The target was a thioredoxin from Gammaproteobacteria: MSQIESLQGKEVTVLFGTWCHDSEREVPRLFKLLDQSEVDLQNLTLFAVDRKKTDPDGFAARLELQYTPTIIVSEGGQEIARIIERPLEGLATDLQSQLSP

The starting design was an antibody Fv, numbered sequentially along each chain: VH: EVQLQESGPSLVKPSQTLSLTCSVTGDPNKALSLSWIRKFPGNKLEYMGYISRKGSTTYHPSLKSRISITRDTSKNQHYLQLSSVTTEDTATYYCANYGMSYWGEGTLVTVSA VL: DIVLTQSPATLSVTPGDSVSLSCRASQSILSILHWYQQKSHESPRLLIKYASDLESGIPSRFSGSGSGTDFTLSINSVETEDFGMYFCQQNLEKPSTFGGGTKLEIK

Folding the sequences together gives this model.
Amino acid sequence: MSQIESLQGKEVTVLFGTWCHDSEREVPRLFKLLDQSEVDLQNLTLFAVDRKKTDPDGFAARLELQYTPTIIVSEGGQEIARIIERPLEGLATDLQSQLSP
Amino acid sequence: EVQLQESGPSLVKPSQTLSLTCSVTGDPNKALSLSWIRKFPGNKLEYMGYISRKGSTTYHPSLKSRISITRDTSKNQHYLQLSSVTTEDTATYYCANYGMSYWGEGTLVTVSA
Amino acid sequence: DIVLTQSPATLSVTPGDSVSLSCRASQSILSILHWYQQKSHESPRLLIKYASDLESGIPSRFSGSGSGTDFTLSINSVETEDFGMYFCQQNLEKPSTFGGGTKLEIK
């Protein structure tokens, strides 16, 4: 019910590869978590990257992408949390820990 | 549990504004965020847009210039307005909760001169 | 827009048959695909979310599989109440889109 209410009103950016097994696992898990919590994101942006982890507009490089998937939480345009490749203790737990004041 | 029911006129003339209401009964917290979907003749479904728990809206790009989705939480009602309709807007209109596990019964709206 | 192509358009079967319905996406949608059933004069009913997650209250004879671009809804031993339309929906890329449907009808 309130597992990730800390995402309420936040901006979420997801960098992923359709070729990437970790992306195929973790991106749907993020969507399921958002569905269960019904949080209202300010924005949800999805960037597909190639096998070199680049995109035509250079967003991946500017966001310092190292591994896919990468989930970035921002507030007011400023990054406040980042999950790289996979969460350590679960997506909800890891996000909650990083977003707690 | 939550129940959803669409209402409004079944016949609208071209160039007019189509206005529908979705009434929520039961647990209103399960339908604060709500989507509108329509089904054209021939069984084609189109996701029209939704309104979030905080009232932010997201619309299908092809409808963005003509659509308005609003809500009155004190009445547990949601509203769809679609302006400048043509016969191509003839469809059965549905409201559904965010997870789309609860749907209204649907209401057929015919756009005809 | 991501186009979902459902095939066949119509399946005529006898109760007790097992069937598979196809949904193909114009580009990868990972596993962010949902299946709905709509019987005559009824509203759509959510069956499966995220390609394979069966919704609460849906009979276990329904199952879903697939990832990427090719998805399948399977009904093991079709029952008389299963006849109707089946739609897939992708929700990875906005706008969310639906397939054209498969009609499951009695032979």
């Amino acid at each position: 019910m309130s597992q990730i209410e800390s995402l309420q009103g936040k901006e979420v950016t997801v960098l992923f590869g359709t070729w990437c097994h970790d992306s195929e696992r973790e991106v749907p898990r993020l969507f399921k978590l958002l569905d269960q919590s019904e949080v209202d994101l300010q924005n949800l942006t999805l960037f597909a990257v190639d096998r070199k982890k680049t995109d035509p507009d250079g967003f991946a490089a500017r966001l310092e992408l190292q591994y896919t998937p990468t989930i970035i939480v921002s507030e007011g345009g400023q990054e406040i949390a980042r999950i790289i490749e996979r969460p350590l203790e679960g997506l909800a737990t890891d996000l909650q820990s990083q977003l707690s004041p | 549990e939550v129940q959803l029911q669409e209402s409004g006129p079944s016949l609208v003339k071209p160039s007019q504004t189509l206005s529908l209401t979705c009434s929520v009964t039961g647990d209103p917290n399960k339908a604060l965020s709500l989507s509108w979907i329509r089904k054209f003749p021939g069984n084609k479904l189109e996701y029209m847009g939704y309104i979030s728990r905080k009232g932010s809206t997201t619309y299908h790009p092809s409808l963005k210039s003509r659509i308005s989705i609003t809500r009155d939480t004190s009445k547990n009602q949601h509203y769809l307005q679609l302006s400048s309709v043509t016969t191509e807007d003839t469809a059965t209109y549905y409201c559904a909760n965010y997870g789309m596990s609860y749907w209204g019964e649907g209401t057929l709206v015919t756009v005809s001169a | 827009d991501i186009v979902l192509t459902q095939s066949p358009a119509t399946l005529s079967v006898t109760p007790g048959d097992s069937v598979s319905l196809s949904c193909r996406a114009s580009q990868s949608i990972l596993s962010i695909l949902h299946w709905y059933q709509q019987k005559s004069h009824e509203s759509p009913r959510l069956l499966i979310k995220y390609a394979s997650d069966l919704e609460s209250g849906i009979p276990s004879r329904f199952s879903g599989s697939g990832s990427g671009t090719d998805f399948t809804l399977s009904i093991n031993s079709v029952e008389t109440e299963d006849f109707g339309m089946y739609f897939c929906q992708q929700n990875l890329e906005k706008p969310s889109t639906f397939g054209g449907g498969t009609k499951l009808e009695i032979k």

Structures and binding outcomes here all came from prediction, and none was measured.

The light chain lay against a largely hydrophobic patch and its neighboring helix. Light-chain S28, L30, I32 and L92 together covered target F16, T18, V27, P28 and F31. Light-chain Y50 sat along target F31, K32 and D35, while light-chain K49 and D53 formed salt bridges with D35 and K32, respectively. Heavy-chain Y98 rested on target D35, and heavy-chain S52, R53 and K54, in CDR-H2, faced the acidic loop carrying target E38 and D40.

## Trial 1

Heavy-chain S52, hydrogen-bonded to target D40, was replaced by glycine. Given S52G, the model expected improved binding. G52 only grazed D40, but heavy-chain S56 picked up a hydrogen bond to it, and heavy-chain R53 gained a salt bridge with target E5. Removing the side chain probably let CDR-H2 settle more favorably. This variant became the template.

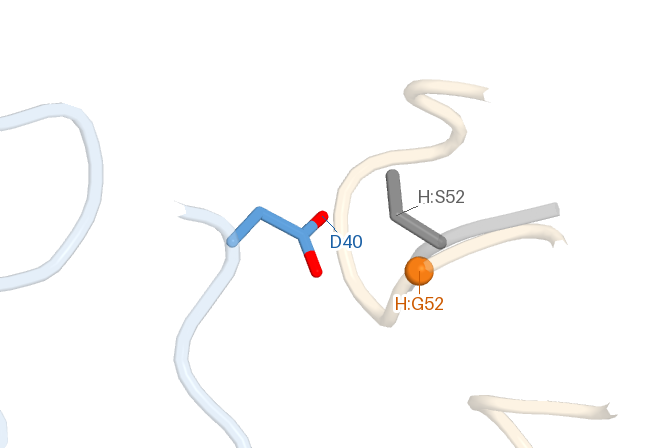
Heavy-chain S52G beside target D40, with the old side chain gray, the new one orange and target residues blue. Throughout, dashed lines are the polar contacts of just the one model drawn; the text counts only contacts that most of the models share.

## Trial 2

Light-chain Y50S replaced a tyrosine that packed against target F31 and K32 and hydrogen-bonded to D35 and the F31 backbone. The substitution was a large predicted loss for binding. The model could not place the variant reliably, suggesting that the tyrosine anchored the complex with a reach and surface that serine lacks.

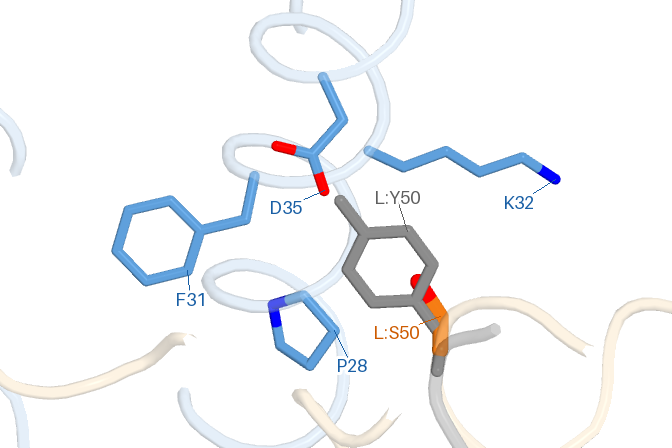
Light-chain Y50S with target P28, F31, K32 and D35.

## Trial 3

Heavy-chain S56N changed the serine now hydrogen-bonded to target D40. When it was introduced, the modelled complex was weaker. N56 merely brushed target D40 and L41, and heavy-chain K54 lost its packing against D40. The longer amide apparently could not reproduce the hydroxyl's geometry.

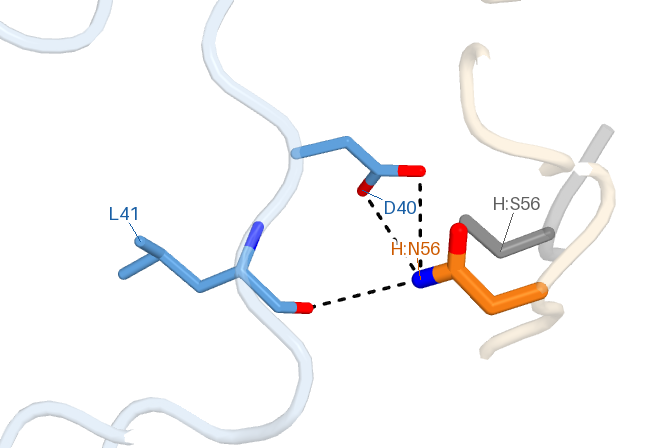
Heavy-chain S56N with target D40 and L41.

## Trial 4

The substitution was heavy-chain G52D, at a glycine that scarcely touched target D40. The computed call was weakened binding relative to the template. D52 pressed against D40, bringing like charges together. Heavy-chain R53 lost its salt bridge with target E5, and heavy-chain K54 lost its Q8 contact and backbone hydrogen bond to D40. Repulsion and added bulk probably displaced the loop.

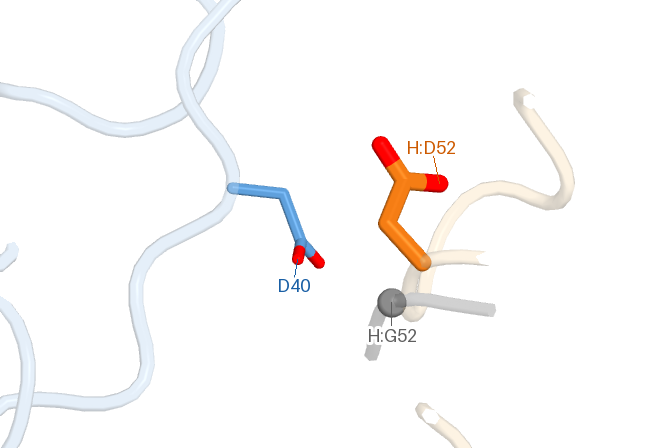
Heavy-chain G52D beside target D40.

## Trial 5

Heavy-chain S56D put aspartate in place of the hydroxyl bonded to target D40. According to the prediction, this variant bound worse than the template. D56 made no lasting contact, and the salt bridge from heavy-chain R53 to target E5 disappeared. A carboxylate cannot normally donate a hydrogen bond and was probably repelled by the acidic loop.

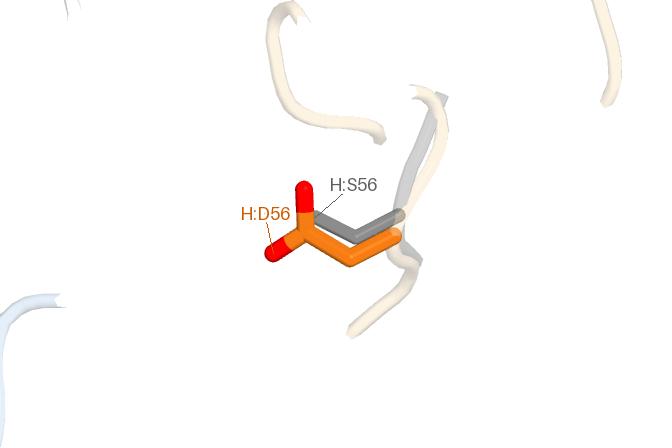
Heavy-chain S56D, with the old binder laid onto the new pose and no target residue near enough to draw.

## Trial 6

Heavy-chain G55A+S56N altered a glycine that skimmed target D40 and the serine hydrogen-bonded to it. Given this pair, the model expected diminished binding. A55 had no consistent contact, N56 again only brushed D40 and L41, and heavy-chain R53 let go of target E5. S56N had been unfavorable alone, so alanine's own effect remained unclear.

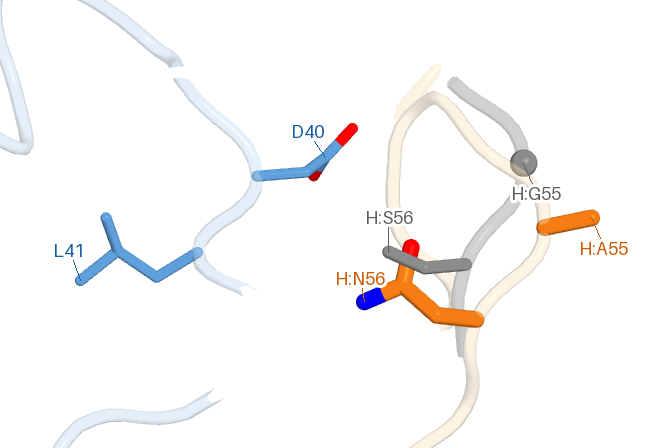
Heavy-chain G55A+S56N with target D40 and L41.

## Trial 7

Light-chain L92F enlarged a CDR-L3 residue that rested on target F31 and L46. It was a predicted gain for binding. F92 kept those contacts and reached target F16, so the aromatic ring probably filled the hydrophobic patch more completely. Heavy-chain R53 also gained a hydrogen bond to the target E38 backbone, while light-chain L30 left T18. L92F joined S52G in the template.

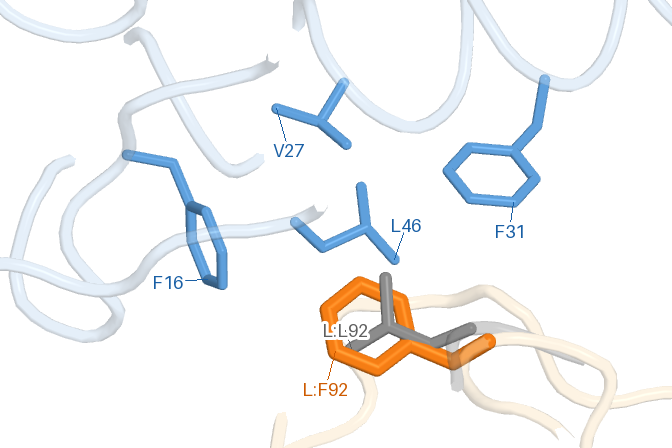
Light-chain L92F with target F16, V27, F31 and L46.

## Trial 8

Heavy-chain Y98W changed the CDR-H3 tyrosine lying against target D35 and E38. With it introduced, the modelled complex was about as tight as before. W98 hydrogen-bonded to D35 and its backbone and packed against E38 and V39, and heavy-chain Y50 engaged target D40. However, heavy-chain R53 and K54 lost their backbone hydrogen bonds to D40, so gains and losses may have cancelled. The template kept Y98.

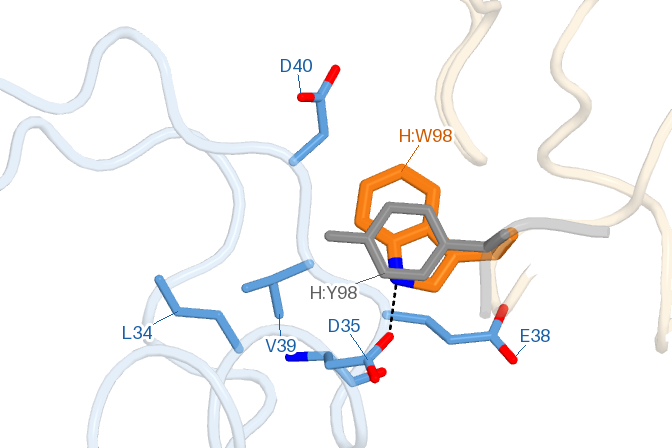
Heavy-chain Y98W with target L34, D35, E38, V39 and D40.

## Trial 9

Heavy-chain Y98F removed the hydroxyl from the same ring on target D35 and E38. The computed call was essentially unchanged binding. F98 packed against the same residues, suggesting that the hydroxyl contributed little. The template again stayed as it was.

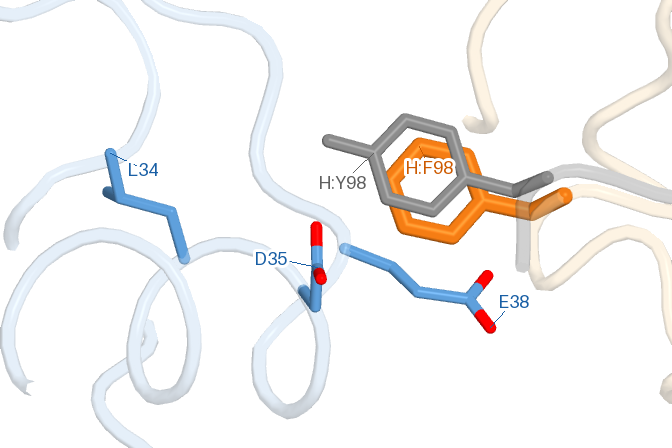
Heavy-chain Y98F with target L34, D35 and E38.

## Trial 10

In heavy-chain S56G + light-chain D53S, the original serine only grazed target D40 in the current template, and the aspartate formed a salt bridge with target K32. The variant was predicted to bind worse than the template. G56 still grazed D40, while S53 hardly reached K32. The lost charge pair was a plausible cause, though neither substitution was tested alone.

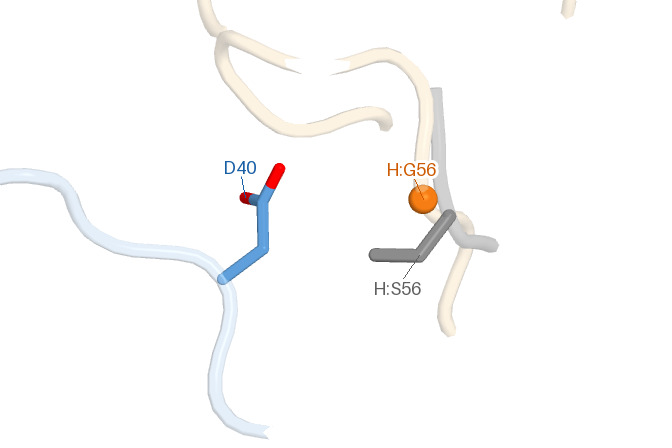
Heavy-chain S56G beside target D40.

## Trial 11

Heavy-chain R53W replaced an arginine that formed a salt bridge with target E5 and hydrogen-bonded to the E38 backbone and, through its own backbone, to D40. Given R53W, the model expected greatly diminished binding. W53 packed against target Q8 and D40 and hydrogen-bonded to D40, but the E5 and E38 interactions vanished, and heavy-chain Y98 came off target D35. This acidic surface seemed to need positive charge more than aromatic bulk.

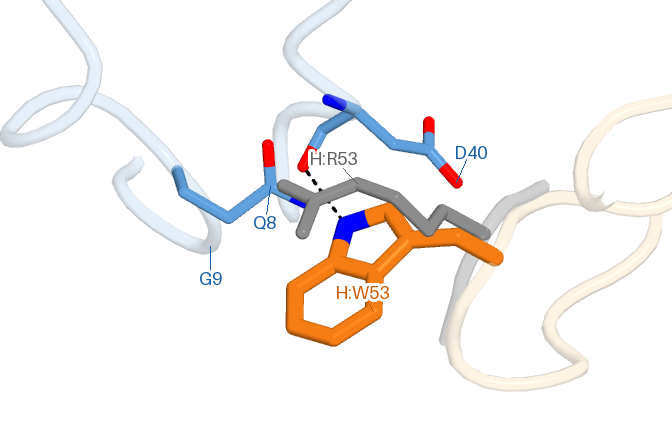
Heavy-chain R53W with target Q8, G9 and D40, the old binder laid onto the new pose.

## Trial 12

Light-chain S28L+Y50V changed the serine against target T18 and the tyrosine spanning F31, K32 and D35. The pair was a large predicted loss for binding. No dependable pose emerged. Given the Y50S result, losing tyrosine was the likelier cause, although S28L could have contributed.

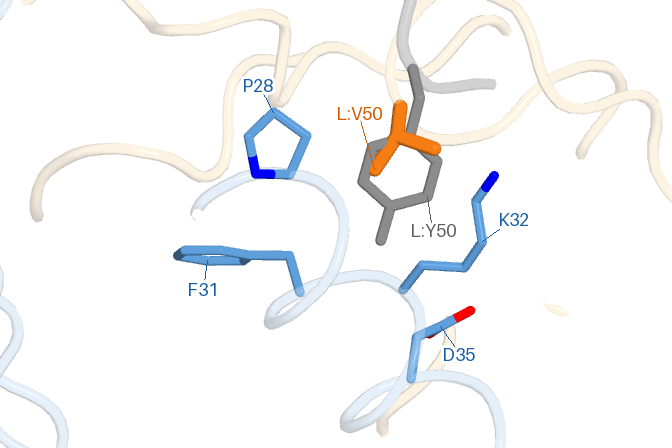
Light-chain Y50V with target P28, F31, K32 and D35.

## Trial 13

Heavy-chain S56Y + light-chain Y50Q replaced the serine at the edge of target D40 and the tyrosine on F31, K32 and D35. When both were introduced, the modelled complex was far weaker. The binder again had no reliable placement. Glutamine can hydrogen-bond but lacks a ring, which may explain the result, though the effect of S56Y could not be separated.

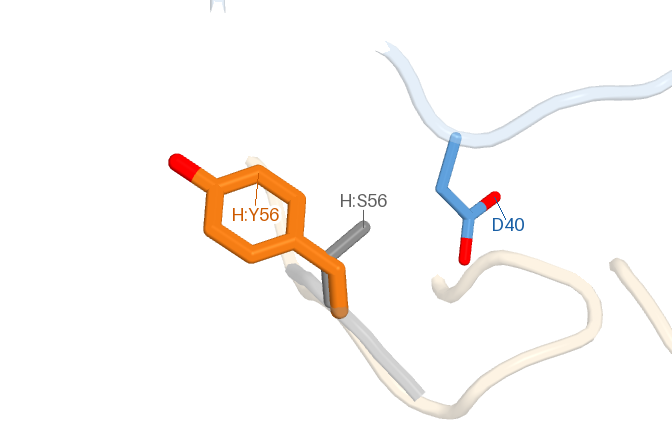
Heavy-chain S56Y beside target D40, the variant laid onto the earlier design's pose.

## Trial 14

Light-chain S28T+D53W altered the serine touching target T18 and the aspartate paired with target K32. The computed call was much weaker binding than the template's. T28 kept the T18 contact, while W53 lay against K32 with no salt bridge. Light-chain L30 lost target P28, and light-chain F92 lost F31. D53W, the more drastic change, was the likelier source of disruption, but it was not isolated.

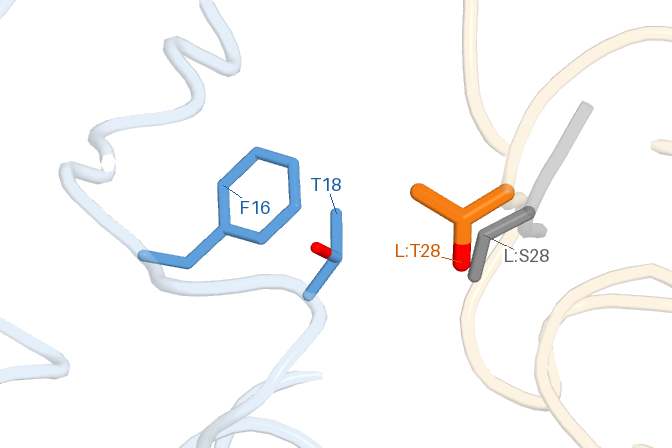
Light-chain S28T with target F16 and T18.

## Trial 15

Heavy-chain G99R + light-chain E93Y changed two residues that had no persistent target contact. According to the prediction, the variant bound better than the template. R99 hydrogen-bonded to the backbone of target D35 and Q36, near the helix's end, where exposed carbonyls suit arginine. Y93 packed against target L46, light-chain F92 reached V27, and light-chain L30 regained T18. Either substitution or both could have produced the gain, and both were kept.

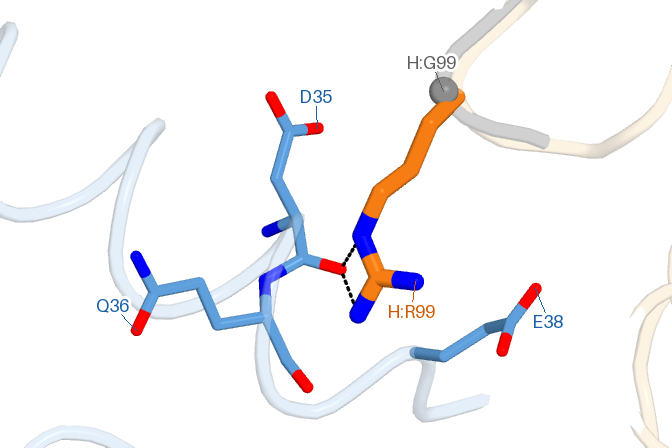
Heavy-chain G99R with target D35, Q36 and E38.

## The final design and what the target favors

The best design carried heavy-chain S52G+G99R and light-chain L92F+E93Y: VH: EVQLQESGPSLVKPSQTLSLTCSVTGDPNKALSLSWIRKFPGNKLEYMGYIGRKGSTTYHPSLKSRISITRDTSKNQHYLQLSSVTTEDTATYYCANYRMSYWGEGTLVTVSA VL: DIVLTQSPATLSVTPGDSVSLSCRASQSILSILHWYQQKSHESPRLLIKYASDLESGIPSRFSGSGSGTDFTLSINSVETEDFGMYFCQQNFYKPSTFGGGTKLEIK

It was predicted to bind far better than the starting design, with a confidently modelled interface.

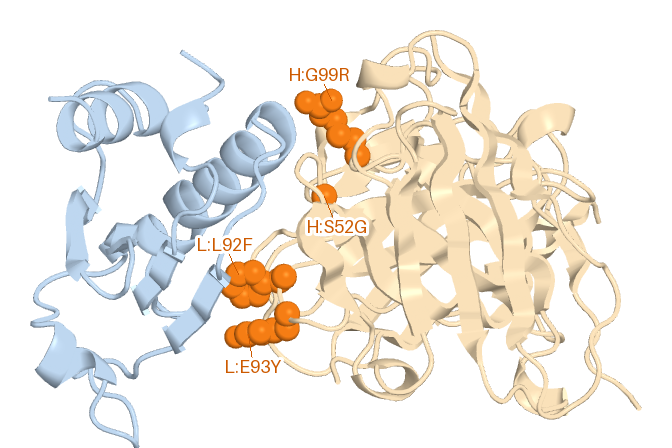
The final complex, with the target pale blue, the binder pale orange and side chains that differ from the start as orange spheres.

The predictions favored hydrophobic coverage of target F16, V27, F31 and L46, with phenylalanine at light-chain 92 alongside L30 and I32. Along the helix, they favored tyrosine at light-chain 50, since every variant lacking it lost a reliable pose. It was flanked by complementary charges, light-chain K49 for target D35 and light-chain D53 for target K32, although D53 was only changed in pairs and K49 never. Heavy-chain 98 accepted all three aromatics tried. Heavy-chain R99 and light-chain Y93 were favored together as extensions of the interface.

Facing target E5, E38 and D40, the predictions favored arginine at heavy-chain 53, glycine at 52 and serine at 56. They argued against acidic or larger side chains at heavy-chain 52 and 56, and against trading a salt bridge for aromatic bulk.